Researcher: The target is a PIN domain nuclease from Bacteroidota.

Target sequence: MGSKILIDTNVAIGYIGNCLSIQSMSKMDNLLDAQYHLSVINKIELLGYPNLEKVEEIKFNLFVNHSIMHQIDNKTIEKTIDIRKKHRIKLPDAILAATCLVNGLDILTLNTKDFKNIKGLKVIQPDSI

Starting minibinder: QKKLTFRRFLELAARFLRENGGDVSEEEFEEAFKKFLKEILKEYKGSKNAKKYAEMLKKAFKK

Modelled complex:
Amino acid sequence: MGSKILIDTNVAIGYIGNCLSIQSMSKMDNLLDAQYHLSVINKIELLGYPNLEKVEEIKFNLFVNHSIMHQIDNKTIEKTIDIRKKHRIKLPDAILAATCLVNGLDILTLNTKDFKNIKGLKVIQPDSI
Amino acid sequence: QKKLTFRRFLELAARFLRENGGDVSEEEFEEAFKKFLKEILKEYKGSKNAKKYAEMLKKAFKK
């Protein structure tokens, strides 16, 4: 059983681009050698970028293929609707939050404020792993 | 023991692609790729991740 952490797109981009702090990069190395989770939203954001350079594309593809991937099923849709009724949150972020709640995952993100106050959701920054 | 982190693996894969993704035949690419995988498995012998990452890369380059 690996970690129960879903990685937000901004953290994935920062890690692959070597743009996180030295401490965050080190903690991410340990996490990624074990187990991590993504949503299909994260896959779309990483790989759906226009004019993505070939080297970046292969790195993103490997990152996605190494993950445990979560689809947007009916339970996730219903939870997403509930979250958006209760919070001012962008649709992609609401889907990520819902995915975490229905699957028992914590979210790892650089933008913790977007997920603040969502009941039951643990929000982690890379430095805090 | 030399540990193969996922980050180091991404760097090695990116370098391989940059060096071998240009004007080479499919046969030359495949030969270079097999050699690259052998070198990784040899250099990181005993690392639990080396075989796993090599398999991931084979799948990523599969036609």

Nothing here is measured in a lab: every structure and every outcome is a computed prediction.

How does swapping the binder's Thr5 to Tyr alter the interaction?

Modeller: The predicted interaction is essentially unaltered, so the starting design stays. Thr5, in a loop, only grazes the target's Asp33. Tyrosine rests against target Asp29, but the binder's Phe6 loses contact with target Leu32, perhaps cancelling any gain.

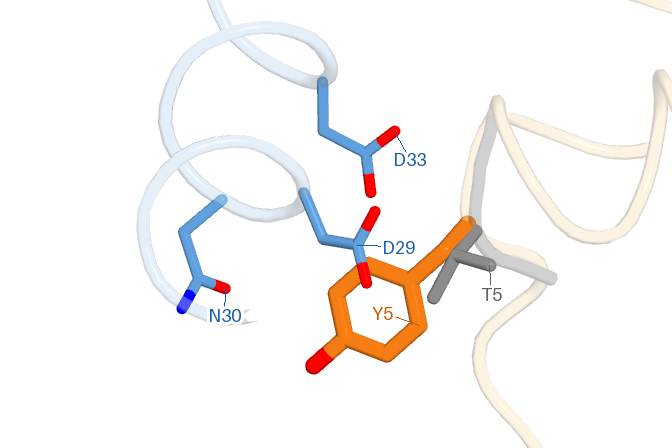
Thr5 to Tyr near Asp29, Asn30 and Asp33, with the old side chain gray, the new one orange and target residues blue. Dashes in these pictures mark polar contacts in a single prediction; the discussion ignores those that don't recur across predictions.

Researcher: What does Phe36 to Met do to complex formation?

Modeller: Complex formation is predicted to be favoured, and this becomes the best design so far. Neither side chain, in the binder's second helix, touches the target steadily, so contacts don't explain the gain.

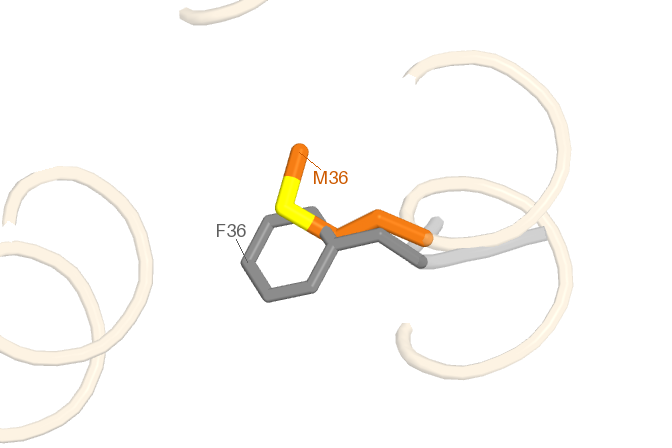
Phe36 to Met, with no target residue close enough to draw.

Researcher: With Met36 in place, does Thr5 to Tyr raise binding?

Modeller: It doesn't; predicted binding falls sharply, and Thr5 stays. Threonine has just its faint contact with the target's Asp33, yet the mutant cannot be placed reliably at all. A swap that was neutral before may behave differently on a nearly identical background.

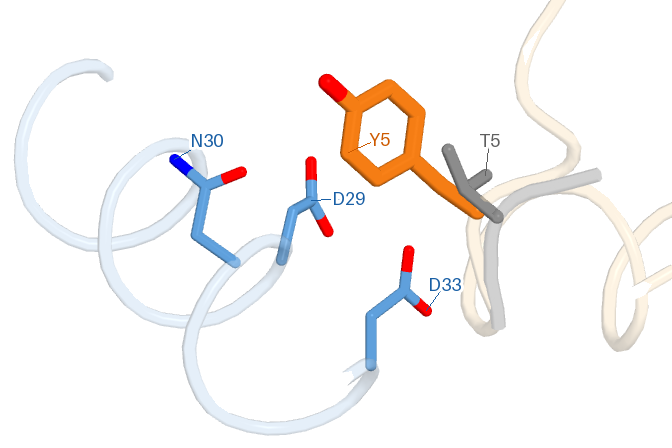
Thr5 to Tyr on the Met36 design, near target Asp29, Asn30 and Asp33.

Researcher: How would you describe the impact of Arg18 to Val on binding?

Modeller: Negative, by prediction, so it is dropped. Arg18, in the first helix, brushes the target's Val55, whereas valine sits against target Lys54. Further off, the binder's Arg7 stops packing against target Met25 and Asp29, which may outweigh the local gain.

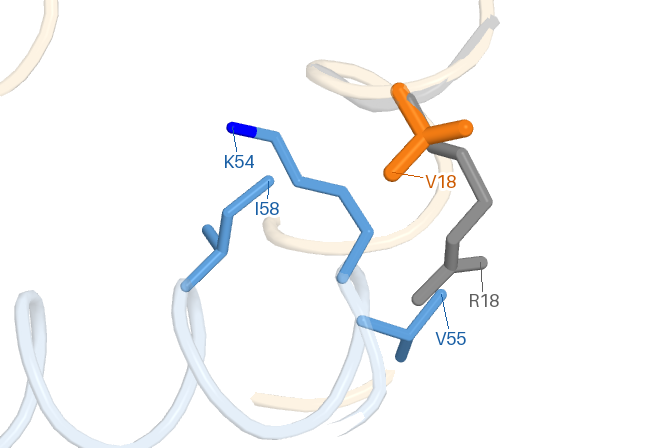
Arg18 to Val near target Lys54, Val55 and Ile58, with the old binder laid onto the new pose.

Researcher: Is the Phe6 to Tyr mutant a stronger or weaker binder than the best design so far?

Modeller: Weaker, in the prediction. Phe6, in the first helix, nestles among the target's Leu32, Phe63 and His66. Tyrosine keeps that packing and hydrogen bonds to target Tyr36, but the backbone hydrogen bond to target Asp33 goes, as does the binder's Lys3 salt bridge to it. The hydroxyl may fit this largely hydrophobic site poorly, and Phe6 stays.

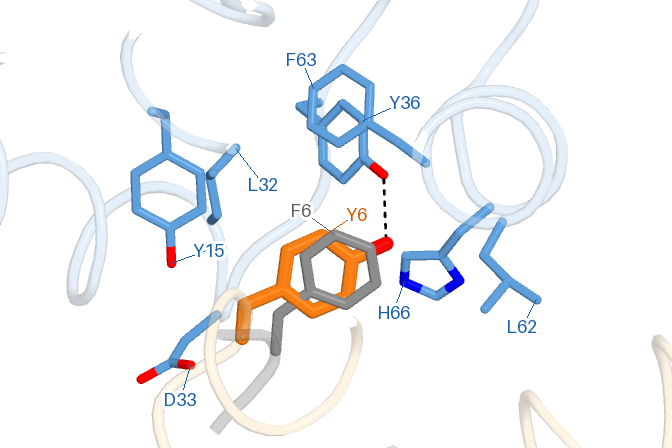
Phe6 to Tyr among target residues including Leu32, Tyr36, Phe63 and His66.

Researcher: Does Arg7 to Ala reduce affinity?

Modeller: Yes, predicted affinity decreases, so arginine remains. Arg7 lies along the target's Tyr15, Met25 and Asp29, forming a salt bridge with the aspartate. Alanine contacts only Tyr15, and the binder shifts its pose. The long, positive side chain probably helps anchor this end of the first helix.

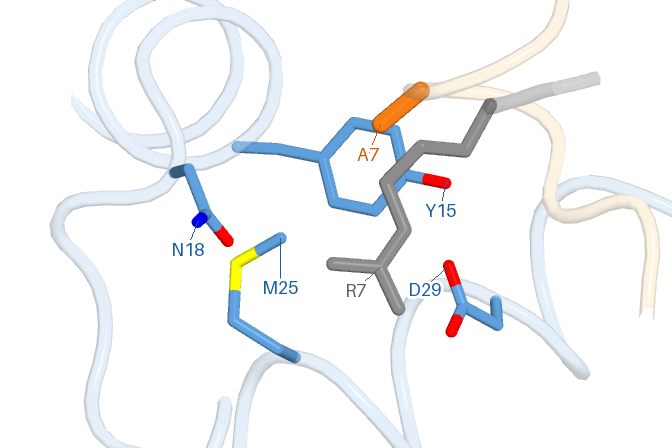
Arg7 to Ala near target Tyr15, Asn18, Met25 and Asp29.

Researcher: How does Arg18 to Ile alter the interaction?

Modeller: The modelled interaction is diminished, and the swap is set aside. Isoleucine packs against the target's Lys54, Val55 and Ile58, far more than arginine does. But as with valine, the binder's Phe6 loses its backbone hydrogen bond to target Asp33. Hydrophobic packing here may come at the expense of the helix's other end.

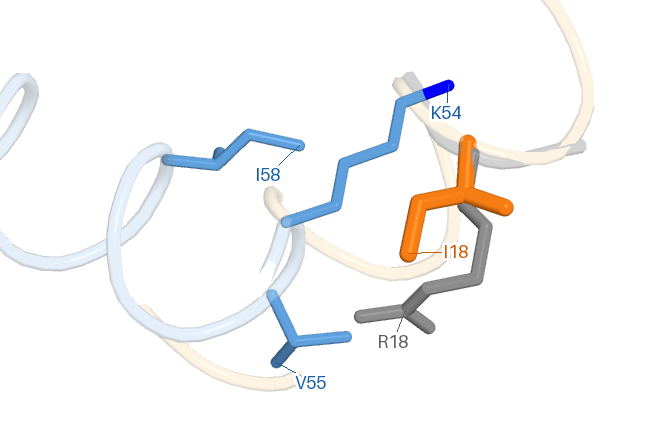
Arg18 to Ile near target Lys54, Val55 and Ile58, with the old binder laid onto the new pose.

Researcher: What do you predict for complex formation with Phe6 to Asn?

Modeller: It is predicted to be strongly disfavoured, with no dependable binding arrangement, so Phe6 stays. A small polar amide presumably cannot fill the space the ring occupies between the target's Leu32, Phe63 and His66.

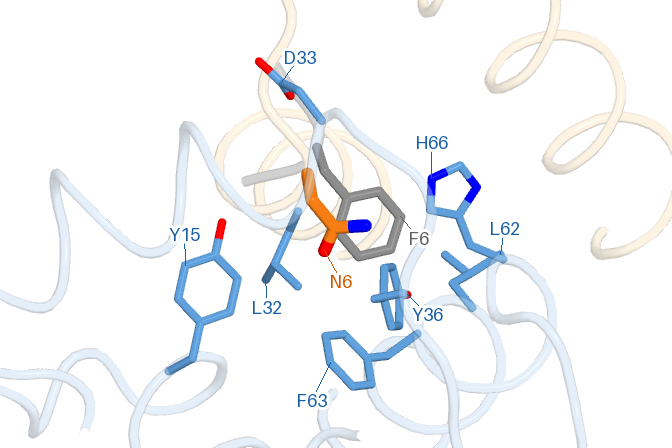
Phe6 to Asn near target residues including Leu32, Phe63 and His66.

Researcher: Do Ala14 to Glu and Ala60 to Glu together raise binding?

Modeller: They are predicted to, and both join the best design so far. Ala14 merely rests on the target's Lys59; Glu14 forms a salt bridge with it and reaches target Val55, despite the like charge of target Glu56 nearby. In the third helix, Ala60 makes little contact, while Glu60 packs against target Ile58 and hydrogen bonds to target Asn61. The binder's Arg18 also gains a salt bridge to target Glu53. Either swap could be responsible, or both.

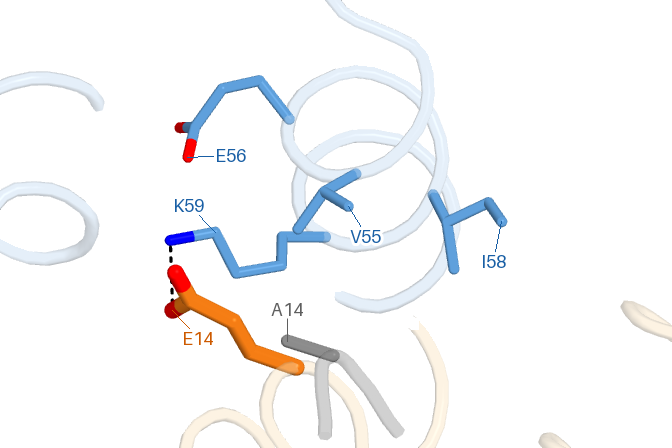
Ala14 to Glu near target Val55, Glu56, Ile58 and Lys59.

Researcher: What impact does Glu60 to Asp have on binding?

Modeller: A negative one is predicted, so Glu60 stays. Aspartate retains the hydrogen bond to the target's Asn61 but no longer packs against it or Ile58. With the charge unchanged, glutamate's extra methylene looks like the useful part.

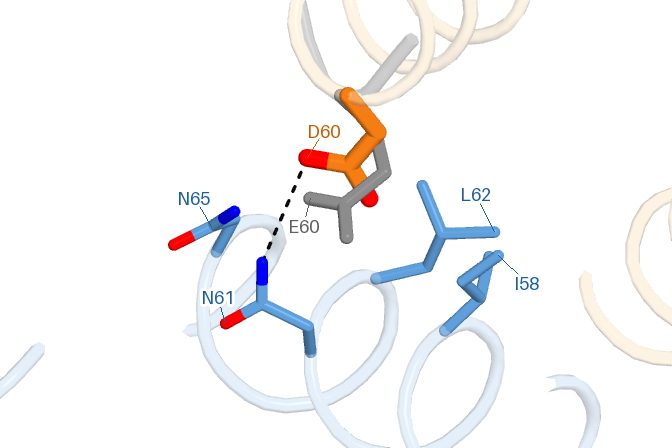
Glu60 to Asp near target Ile58, Asn61, Leu62 and Asn65.

Researcher: Is the Arg7 to Trp mutant stronger or weaker than the best design so far?

Modeller: It is computed to be weaker and isn't kept. Tryptophan spreads over the target's Tyr15, Asn18 and Met25 but gives up the salt bridge to Asp29. The binder's Lys52 also leaves target His66. Taken with alanine, this suggests that bulk cannot replace positive charge here.

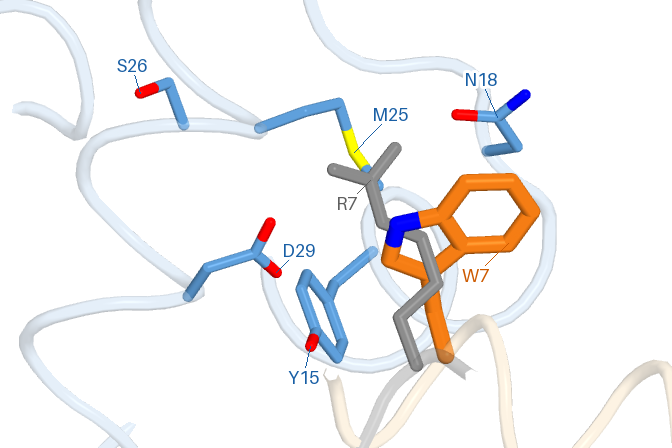
Arg7 to Trp near target Tyr15, Asn18, Met25 and Asp29.

Researcher: Does combining Phe6 to Tyr, Arg18 to Asn and Lys52 to Asp reduce affinity?

Modeller: Yes, predicted affinity drops steeply, and all are discarded. Tyr6 trades packing on the target's Leu62 for hydrogen bonds to the backbone of Leu62 and Phe63. Asn18 loses the salt bridge to target Glu53, and Asp52, in the third helix, loses lysine's hydrogen bond and packing with target His66. Tyr6 was unfavourable alone, but the blame here can't be apportioned.

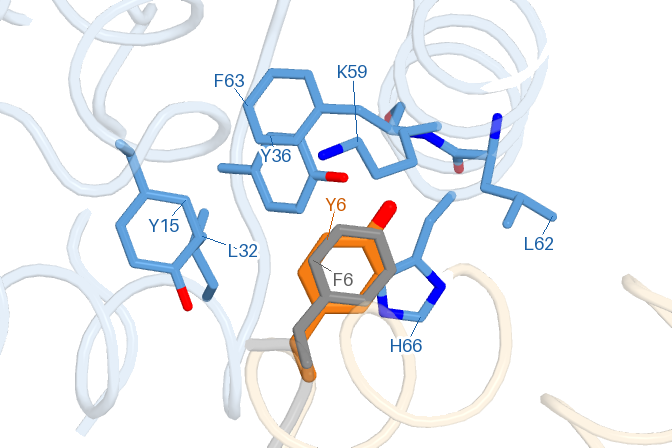
Phe6 to Tyr among target residues including Leu32, Leu62, Phe63 and His66.

Researcher: How does Leu17 to Gln change the interaction?

Modeller: The predicted interaction is enhanced, making this the best design so far. Leu17, in the first helix, lies against the target's Val55 and Ile58. Glutamine holds both and extends to target Lys54. A flexible chain with a polar tip may suit this border between hydrophobic and charged surface.

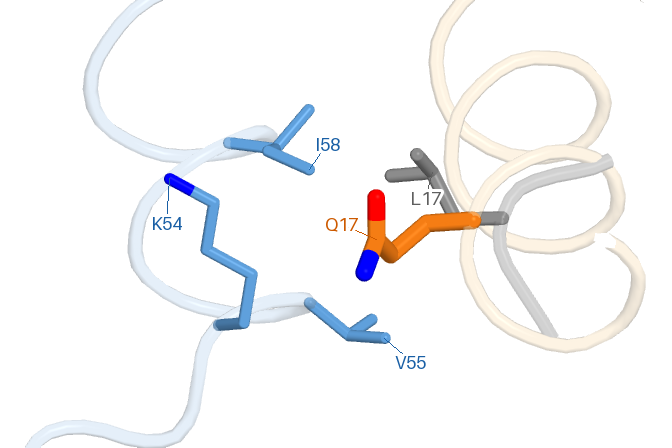
Leu17 to Gln near target Lys54, Val55 and Ile58.

Researcher: What happens to complex formation with Lys3 to Glu, Ala13 to Asn and Leu57 to Trp?

Modeller: It is predicted to be heavily disfavoured, so none is carried forward. Glu3, in the opening loop, forfeits the salt bridge to the target's Asp33. Asn13 presses a polar group against target Leu62, which alanine only skimmed, and Trp57 makes no more contact than leucine did. The binder's Gln17 also comes away from target Lys54 and Val55. No single swap can be held responsible.

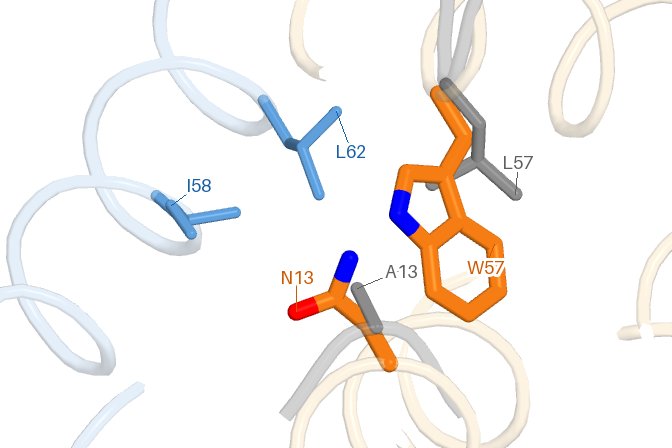
Ala13 to Asn and Leu57 to Trp near target Ile58 and Leu62.

Researcher: Does pairing Phe6 to Tyr with Glu60 to Asp raise binding?

Modeller: No, it lowers predicted binding greatly, and the pair is dropped. Tyr6 adds hydrogen bonds but stops packing on the target's Leu62. Asp60 leaves target Ile58 and Asn61 for a hydrogen bond to Asn65, and the binder's Lys52 and Tyr53 lose their hydrogen bonds to target His66. Each swap was also unfavourable alone.

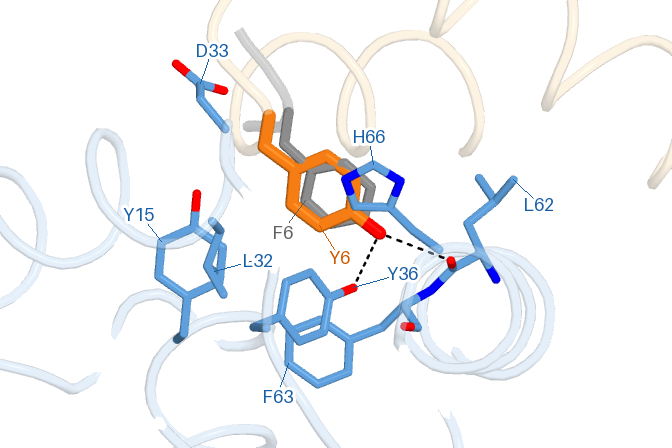
Phe6 to Tyr among target residues including Tyr36, Leu62, Phe63 and His66.

Researcher: How would you describe the impact of Gln17 to Ile?

Modeller: Negative for predicted binding, so Gln17 stays. Isoleucine covers the target's Val55 and Ile58 but misses Lys54, and the binder's Phe61 slips off Ile58. Like leucine, it may be too hydrophobic for this edge.

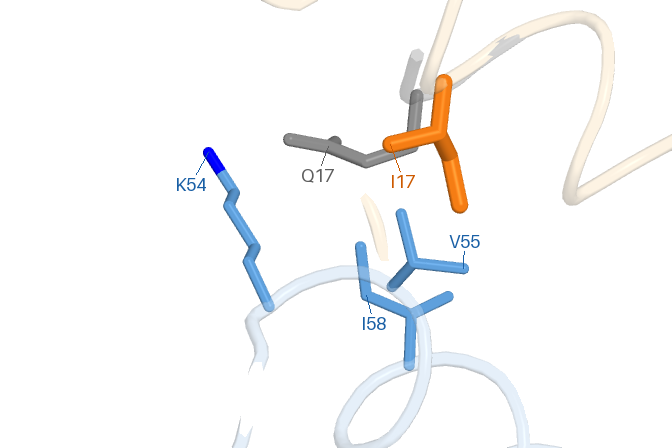
Gln17 to Ile near target Lys54, Val55 and Ile58.

Researcher: Is the Thr5 to Ile mutant stronger or weaker than the best design so far?

Modeller: Neither; it is predicted to be about on par, and Thr5 remains. Isoleucine exchanges a faint touch on the target's Asp33 for packing against Asp29, while the binder's Phe6 loses its backbone hydrogen bond to Asp33. These may roughly balance.

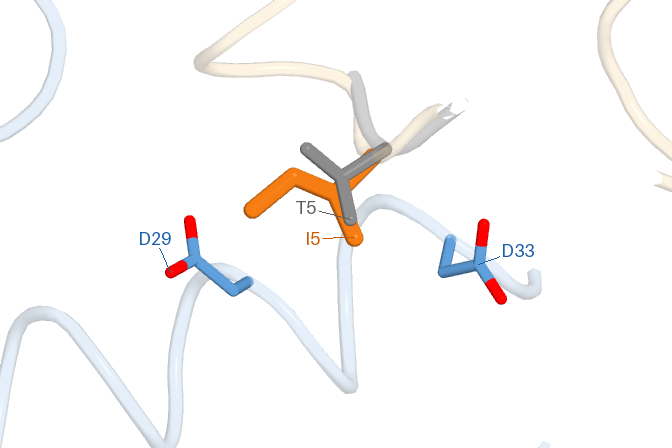
Thr5 to Ile near target Asp29 and Asp33.

Researcher: Do Lys3 to Val, Arg7 to Lys and Phe9 to Leu together reduce affinity?

Modeller: No, predicted affinity increases, and all three are kept. Val3 gives up the salt bridge to the target's Asp33. Lys7 preserves the one to target Asp29 but leaves Met25, and Leu9 has less contact with target Leu62 than phenylalanine had. These losses don't explain the gain, and no swap can be credited alone.

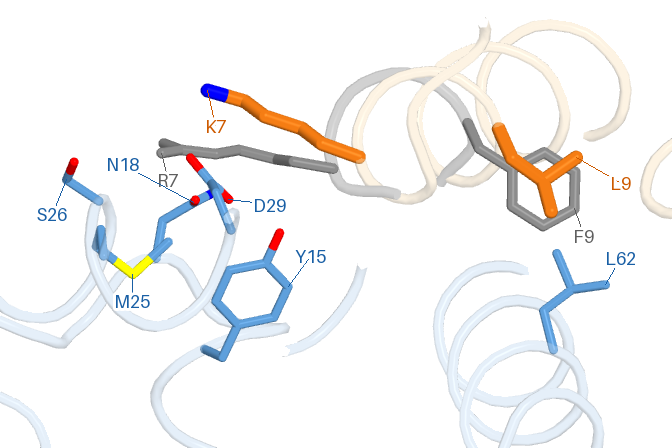
Arg7 to Lys and Phe9 to Leu near target residues including Met25, Asp29 and Leu62.

Researcher: Which design is best overall?

Modeller: That last mutant, which carries Val3, Lys7, Leu9, Glu14, Gln17, Met36 and Glu60. It is predicted to bind far better than the starting design, with a confidently modelled interface.

Its sequence is: QKVLTFKRLLELAERFQRENGGDVSEEEFEEAFKKMLKEILKEYKGSKNAKKYAEMLKKEFKK

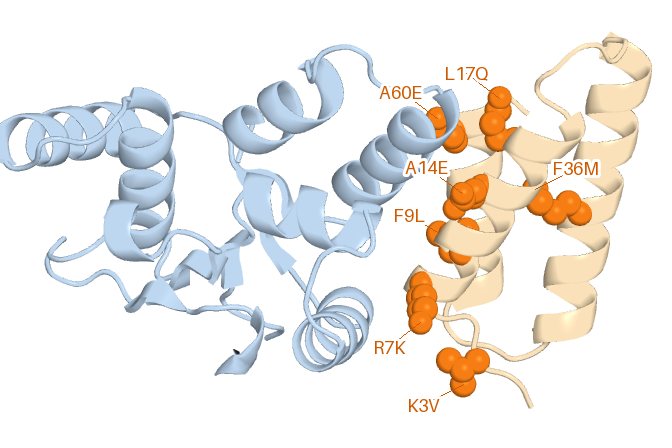
The final complex, with the target pale blue, the binder pale orange and side chains that differ from the start as orange spheres.

Researcher: What does this target want from a binder?

Modeller: The predictions favour a hydrophobic centre with matched polar edges. Binder Phe6 fills the site formed by the target's Leu32, Leu62, Phe63 and His66, with binder Leu10 and Met56 also covering Leu62, and Phe61 against target Ile58.

Around that, they favour a positive side chain at binder position 7 for target Asp29, and glutamine at 17 beside target Lys54. The binder's Glu14 and Glu60, introduced together, meet target Lys59 and Asn61, while its Lys52 and Tyr53 hydrogen bond to target His66. Methionine is preferred to phenylalanine at binder position 36, for reasons the contacts don't show.

They argue against tyrosine or asparagine at binder position 6, removing the charge at 7, branched hydrophobic residues at 17 or 18, and shortening Glu60. Enlarging Thr5 brings no predicted benefit, and added contacts seem to help little when they disturb the existing anchors.